The target is a bacterial TIR domain-containing protein, possibly one domain of it: MSYLTFNKLNNMSQSIQKSLNENYQFSTSNTVFLSHRHDDEQEVKQAVGFLAQFGQRTYVDWLDHNMPSQTSSETAQKLKQRINRSNKFVLLATPGSIRSIWIPWELGLADGVKGLNKIAILPLVKNEGTWEEREYYGIYNYIEQSYDGNWYVIKQGESRGIHLANWFES

The starting design is a 72-residue minibinder: MSFDDLRWEIFLDFADSLRELAEEVERRRREAGGSEEAEAEIEAFENREMNKIMKKFMKKMKKVREEEEREQ

In silico complex, binder last:
Amino acid sequence: MSYLTFNKLNNMSQSIQKSLNENYQFSTSNTVFLSHRHDDEQEVKQAVGFLAQFGQRTYVDWLDHNMPSQTSSETAQKLKQRINRSNKFVLLATPGSIRSIWIPWELGLADGVKGLNKIAILPLVKNEGTWEEREYYGIYNYIEQSYDGNWYVIKQGESRGIHLANWFES
Amino acid sequence: MSFDDLRWEIFLDFADSLRELAEEVERRRREAGGSEEAEAEIEAFENREMNKIMKKFMKKMKKVREEEEREQ
């Protein structure tokens, strides 16, 4: 199993650009809430394209969490409602997001409102050996690519998962 | 108290802990003057405290999930 890399994502983005994805709107039960670090805008746009290959309409939270007023209880209530309306929650985990206190904040909020089976971490790494795993991420599902080229949702350290497309439909 | 109310309360305590850590990290950076050694020590402190906060949160959430499953 391997993680998404910047090179894989960029190559997929070019392939996706050659394919028109004009009918990607689905019911709210098929939407994905994509959690991300504010400074990862380019990667987020590419990740939206990646998820669209699996028929997903992605909600992206463009909130600037470096602003103290944007971590208020009122903000958390709004995000809770949006996360509840989405079928799945995906955290785009980059090298930069490891240092962001906001990412654990949104993950904790999602954990509070969804079952663990509806949460997955999508690691984005520079190369196969560079992901810094945090102990507390180990209870969540990870999106990983198998040797056969297919994408799976799997818990850390397990050898079996489900196809990502099937996870999105569950 | 419902399980949803309990999860929300656990989240709010967790969020307060994260905010307090962020404030303490910023205080340490202001006092340290910016040396590479001081920044490394502050990052190590932040990582340790973050792990503690996350571990406590996940333990509490695991307990709530187990109790909720038992009642279903």

The target site has a largely nonpolar stretch of I101, P104, W105, G108 and L109, along with Y136, I139, Y140 and the charged K80, R99, D111 and R134. The binder meets it with two helices. All structures and binding effects here are computed predictions, not measurements. Each candidate is made from, and compared with, the parent sequence, meaning the best design so far. Substitutions always refer to the binder.

Q: What's the binding verdict on W8Q with F11V?

A: Unfavorable: predicted binding is far weaker. On helix 1, W8 rests against target A76, Q77 and K80, and F11 against target A76, W105, G108 and L109. The candidate cannot be placed reliably on the target. Losing two aromatic surfaces is a plausible cause, though their effects cannot be separated.

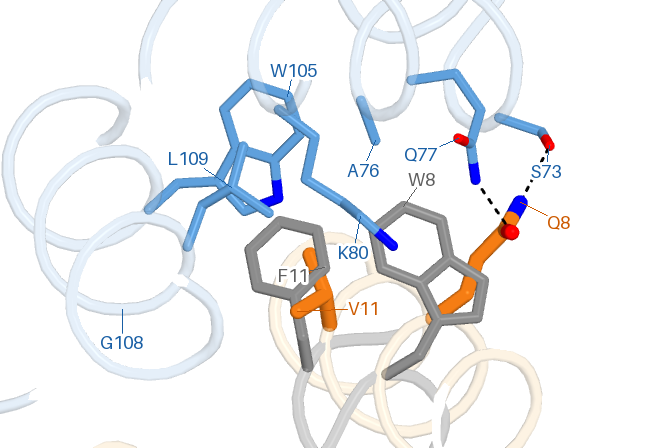
W8Q and F11V near target A76, K80 and W105, with old side chains gray, new ones orange and target residues blue. Dashes in these pictures mark polar contacts in a single prediction; a bond that most other predictions lack is treated as absent in the text.

Q: Suppose we are deciding whether to order W8Y. Does it bind better or worse than the parent sequence?

A: Worse; predicted binding drops sharply. Tryptophan's fit against target A76, Q77 and K80 gives way to an uncertain binding arrangement. Tyrosine is still aromatic, so the size or shape of the double ring probably matters.

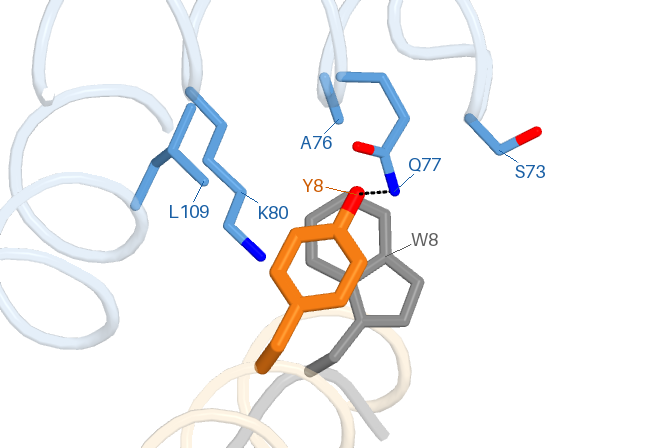
W8Y beside target A76, Q77 and K80.

Q: How does R65D alter the interaction with the target?

A: The modelled interaction is greatly diminished. R65, on helix 2, forms a salt bridge with target D111 and leans on target L116. The candidate has no dependable placement, but a short acid would presumably give up both contacts and could repel D111.

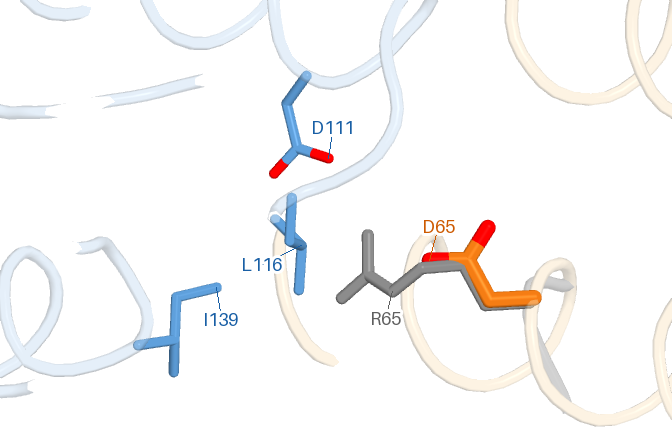
R65D, laid onto the parent's pose, with target D111, L116 and I139.

Q: True or false: F11M with R65L would outperform the parent sequence?

A: False, it is predicted to underperform. The substitutions remove the ring lying against target W105, G108 and L109 and the charge paired with target D111. No trustworthy complex emerges, suggesting that nonpolar character alone is insufficient at one or both positions.

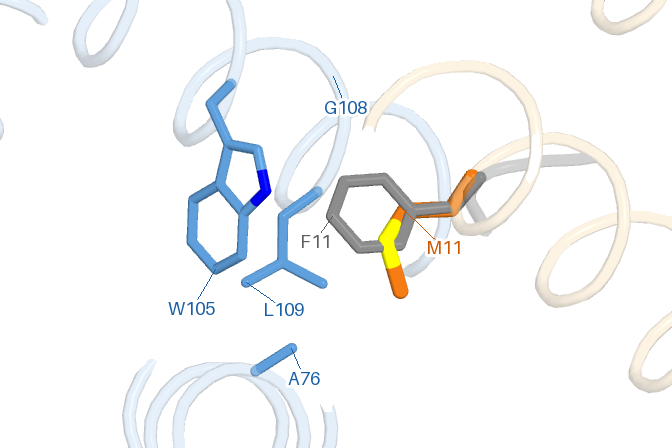
F11M, laid onto the parent's pose, with target A76, W105, G108 and L109.

Q: What's the verdict on M58Q?

A: Favorable: predicted binding is far stronger. On helix 2, methionine lies against target Y136, I139 and Y140. Glutamine keeps the I139 contact and hydrogen-bonds to the Y136 backbone and to Y140, while binder M61 gains contact with target G112. A similarly sized side chain with an amide tip seems to satisfy polar groups that methionine merely covers. This candidate becomes the parent sequence.

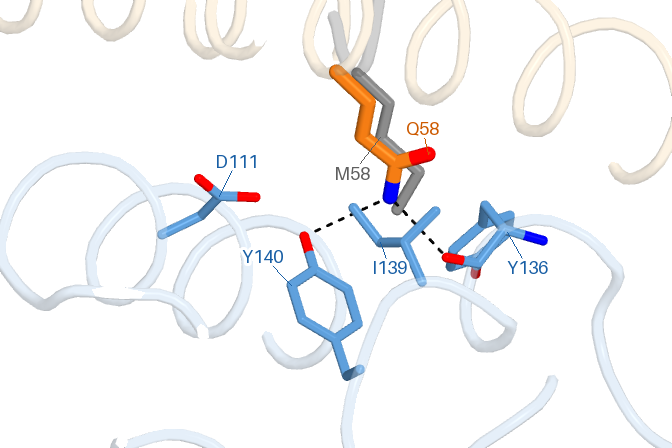
M58Q among target Y136, I139 and Y140.

Q: Would a candidate carrying L12Q and E43D bind better or worse?

A: Neither; predicted binding is about the same, and the parent sequence stays. Position 12, on helix 1, only grazes target S73 with either side chain. On helix 2, the shorter D43 preserves the salt bridge to target R99.

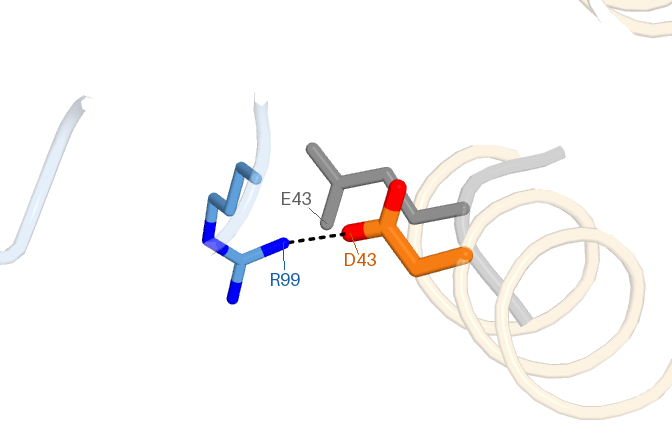
E43D beside target R99.

Q: How do R7H and F11T together alter the interaction?

A: They greatly diminish it in the prediction. In the parent sequence, R7 on helix 1 touches target G112, and F11 covers target W105, G108 and L109. The candidate's placement is unreliable. Small, polar threonine is probably a poor replacement for the ring, but R7H may contribute too.

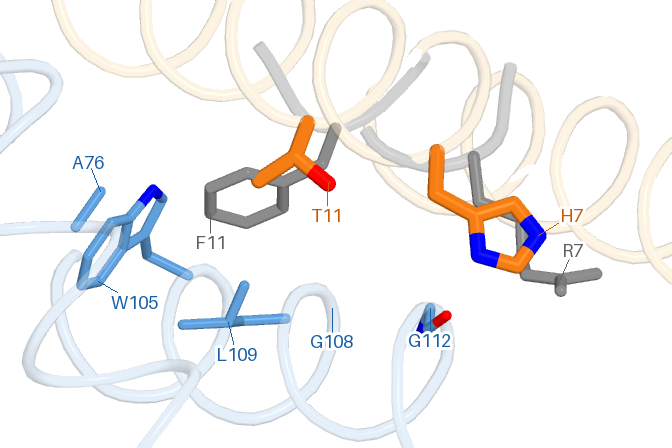
R7H and F11T with target W105, G108, L109 and G112.

Q: True or false: E43L with R65Y would beat the parent sequence?

A: False, it is expected to fall far behind. L43 loses the salt bridge to target R99 and finds no lasting contact. Y65 hydrogen-bonds to target D111, including its backbone, but gives up the salt bridge and the contact with target L116. Elsewhere, binder W8 gains target L109, while binder Q58 loses its bond to target Y140. Given R65D, the missing arginine is a reasonable suspect, though this pair does not isolate it.

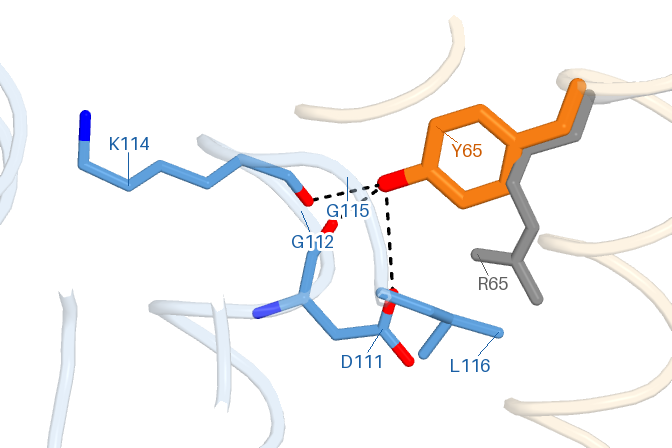
R65Y near target D111, G112 and L116.

Q: What's the binding verdict on L18F with F57T?

A: Unfavorable: computed binding is much weaker. On helix 1, F18 keeps leucine's contacts with target I101 and W105 and adds P104. On helix 2, F57 lies over target G108 and D111, whereas T57 makes no consistent contact. Binder M54 and M61 gain target L107 and D111, respectively, but binder F14 and M50 lose target P104 and Y136. Glycine leaves room for a ring to lie close, so removing F57 may be costly; crowding by F18 is also possible.

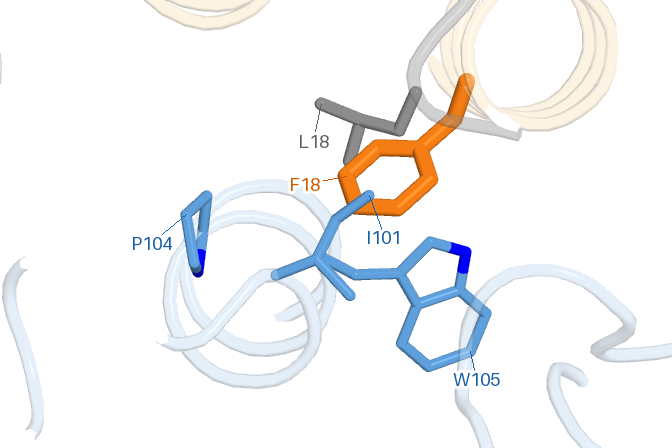
L18F with target I101, P104 and W105.

Q: If we order L18E, should we expect better or worse binding?

A: Worse; predicted binding drops. Leucine touches target I101 and W105, but glutamate retains only W105. Binder M50 also loses I101, although binder R19 gains target S69 and binder M54 gains target L107. A charge likely suits this nonpolar patch poorly.

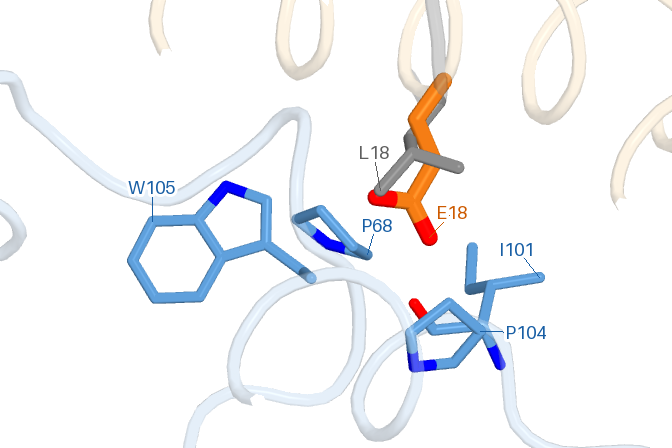
L18E near target P68, I101, P104 and W105.

Q: What does N47E do to the interaction?

A: It leaves the modelled interaction essentially unaltered and is not kept. On helix 2, a hydrogen bond to target R134 becomes a salt bridge. The cost of drawing charges away from water may offset the added attraction.

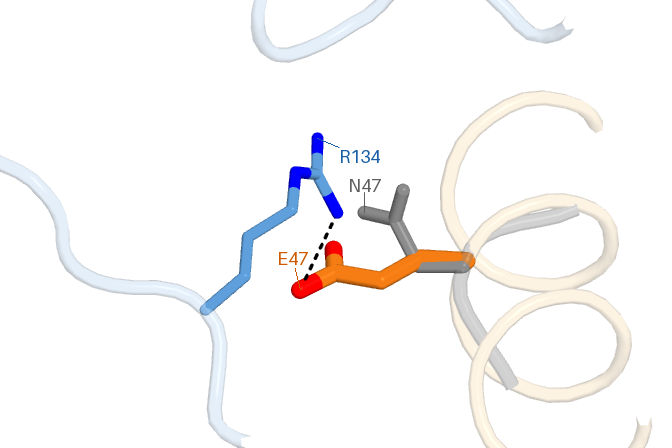
N47E beside target R134.

Q: True or false: E43S would outperform the parent sequence?

A: False, the two are predicted to roughly tie, so E43 stays. Glutamate forms a salt bridge with target R99, which serine only brushes. That bridge apparently contributes little.

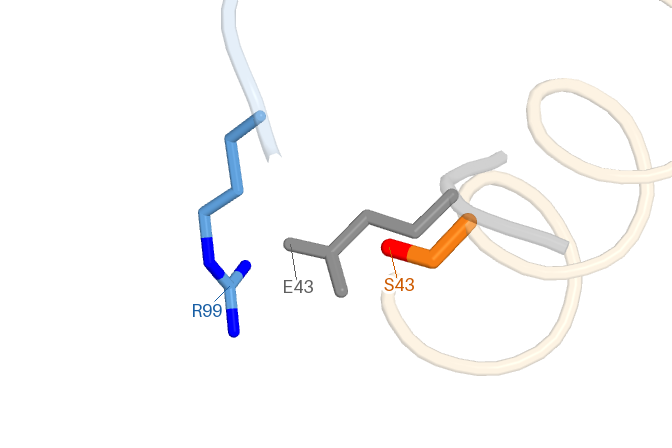
E43S beside target R99.

Q: What's the verdict on E46M with M50L?

A: Favorable: predicted binding is stronger. Both sit on helix 2. E46 has no stable contact, whereas M46 lies against target R99 and I101. M50 touches target I101, P104 and Y136, and L50 keeps only P104. Binder E43 and Q58 also gain packing against target R99 and Y136, respectively. Covering I101 and the hydrocarbon stem of R99 may help, but neither substitution can take the credit alone. Both join M58Q in the new parent sequence.

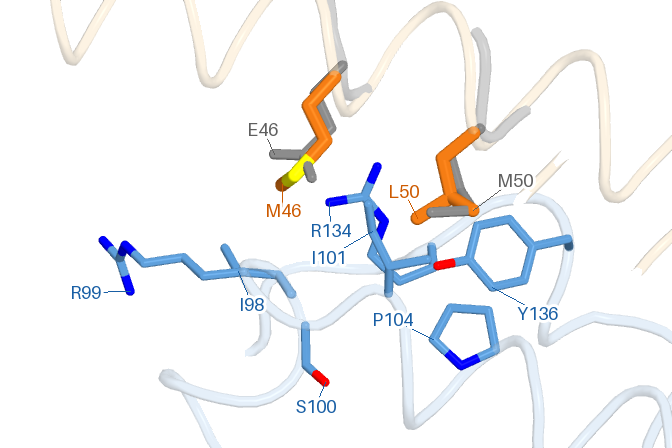
E46M and M50L with target R99, I101, P104 and Y136.

Q: Does E26R bind better or worse than this parent sequence?

A: Neither; computed binding is about the same, and it is not carried forward. E26, on helix 1, scarcely reaches target M67, and arginine makes no persistent contact. The position seems too peripheral for charge reversal to matter.

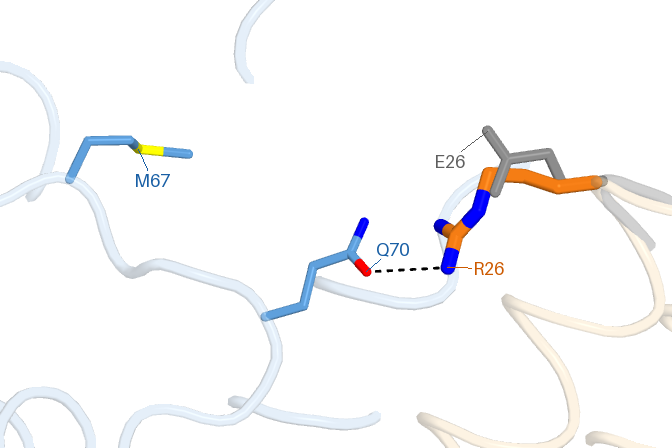
E26R near target M67 and Q70.

Q: How does M46F alter the interaction?

A: The predicted interaction is about unchanged, and M46 stays. Phenylalanine meets target R99 and I101 as methionine does, although binder L21 loses contact with I101. Either nonpolar side chain appears able to cover this surface.

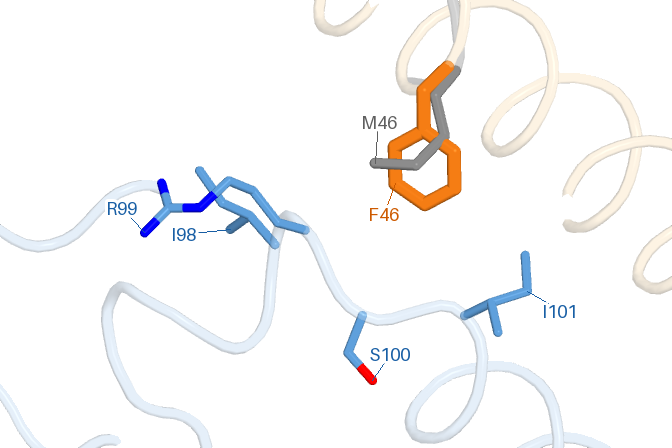
M46F with target I98, R99, S100 and I101.

Q: True or false: M46R with Q58M would outdo the parent sequence?

A: False, it is predicted to underperform badly. R46 still contacts target R99 and I101 and adds a hydrogen bond to the R99 backbone, but brings two positive charges close together. M58 touches target Y136, I139 and Y140 without glutamine's hydrogen bonds. Binder E43 and M61 lose packing against target R99 and G112, respectively. Reversing M58Q probably hurts, and repulsion may add to the loss.

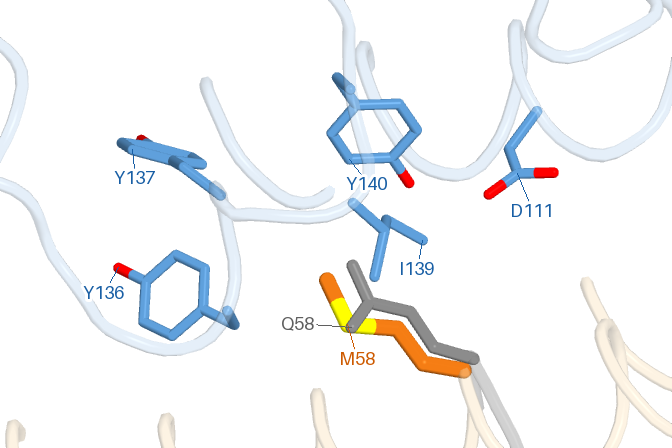
Q58M among target Y136, I139 and Y140.

Q: What's the binding verdict on R19A with E43D?

A: Indifferent: no real change is predicted, and neither is kept. On helix 1, R19 touches target P68 and S69, while alanine retains only S69. D43 keeps the salt bridge to target R99 but no longer nestles against it. The lost contacts appear dispensable.

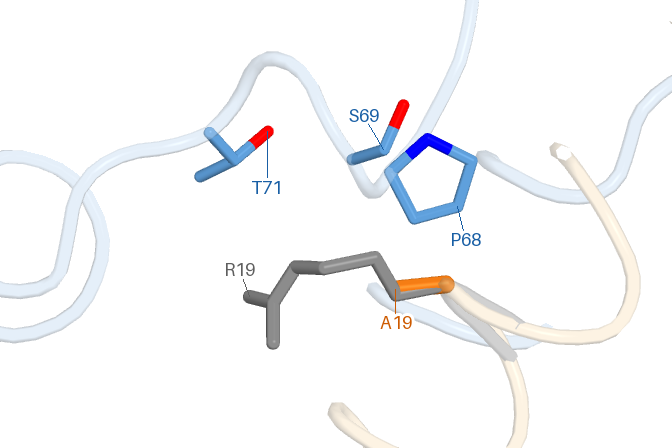
R19A near target P68, S69 and T71.

Q: Before ordering N47D, should we expect it to bind better or worse?

A: Neither; predicted binding is about the same, so N47 stays. The hydrogen bond to target R134 becomes a salt bridge, as with glutamate. A neutral polar partner seems to serve as well as either acid.

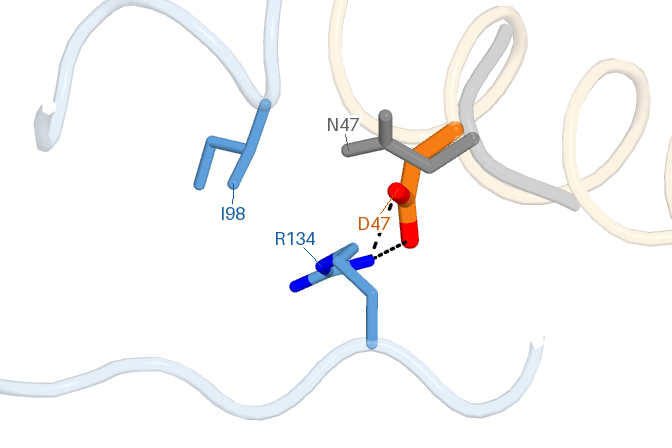
N47D with target I98 and R134.

The best design overall carries E46M, M50L and M58Q and is predicted to bind far better than the start, with a confidently modelled interface: MSFDDLRWEIFLDFADSLRELAEEVERRRREAGGSEEAEAEIEAFMNRELNKIMKKFQKKMKKVREEEEREQ

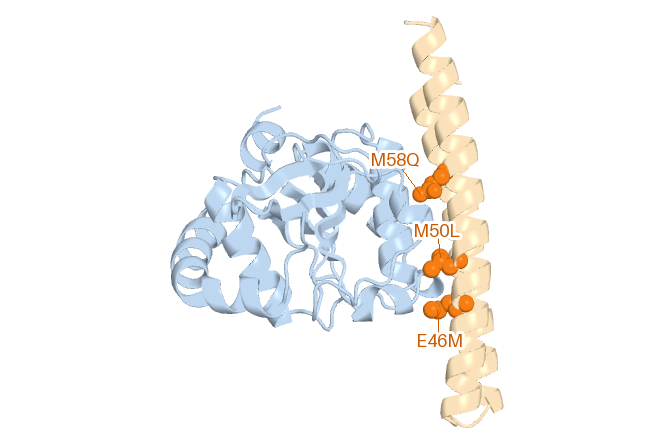
The whole final complex, with the target pale blue, the binder pale orange and side chains that differ from the start as orange spheres.

So what does this target want from a binder? On helix 1, the predictions favor large nonpolar side chains: tryptophan at 8 against target A76, Q77 and K80, and leucine at 18 against target I101 and W105. They also favor keeping the binder's F11 and F57 over target G108, although those rings are only ever replaced alongside another substitution. Binder F14 and M54 contact target P104 but are untested.

On helix 2, the predictions favor glutamine at 58, hydrogen-bonding to the target's Y136 backbone and Y140, and arginine at 65, paired with target D111. Methionine or phenylalanine at 46, together with leucine at 50, suits the target surface around R99, I101 and P104. Binder positions 12, 19, 26, 43 and 47 each accept some change with little computed effect, so a salt bridge to target R99 or R134 looks optional.

The predictions argue against shrinking the binder's interface aromatics, placing an acid at 18 or 65, or returning to methionine at 58. Less certainly, they also argue against a positive charge at 46, next to target R99.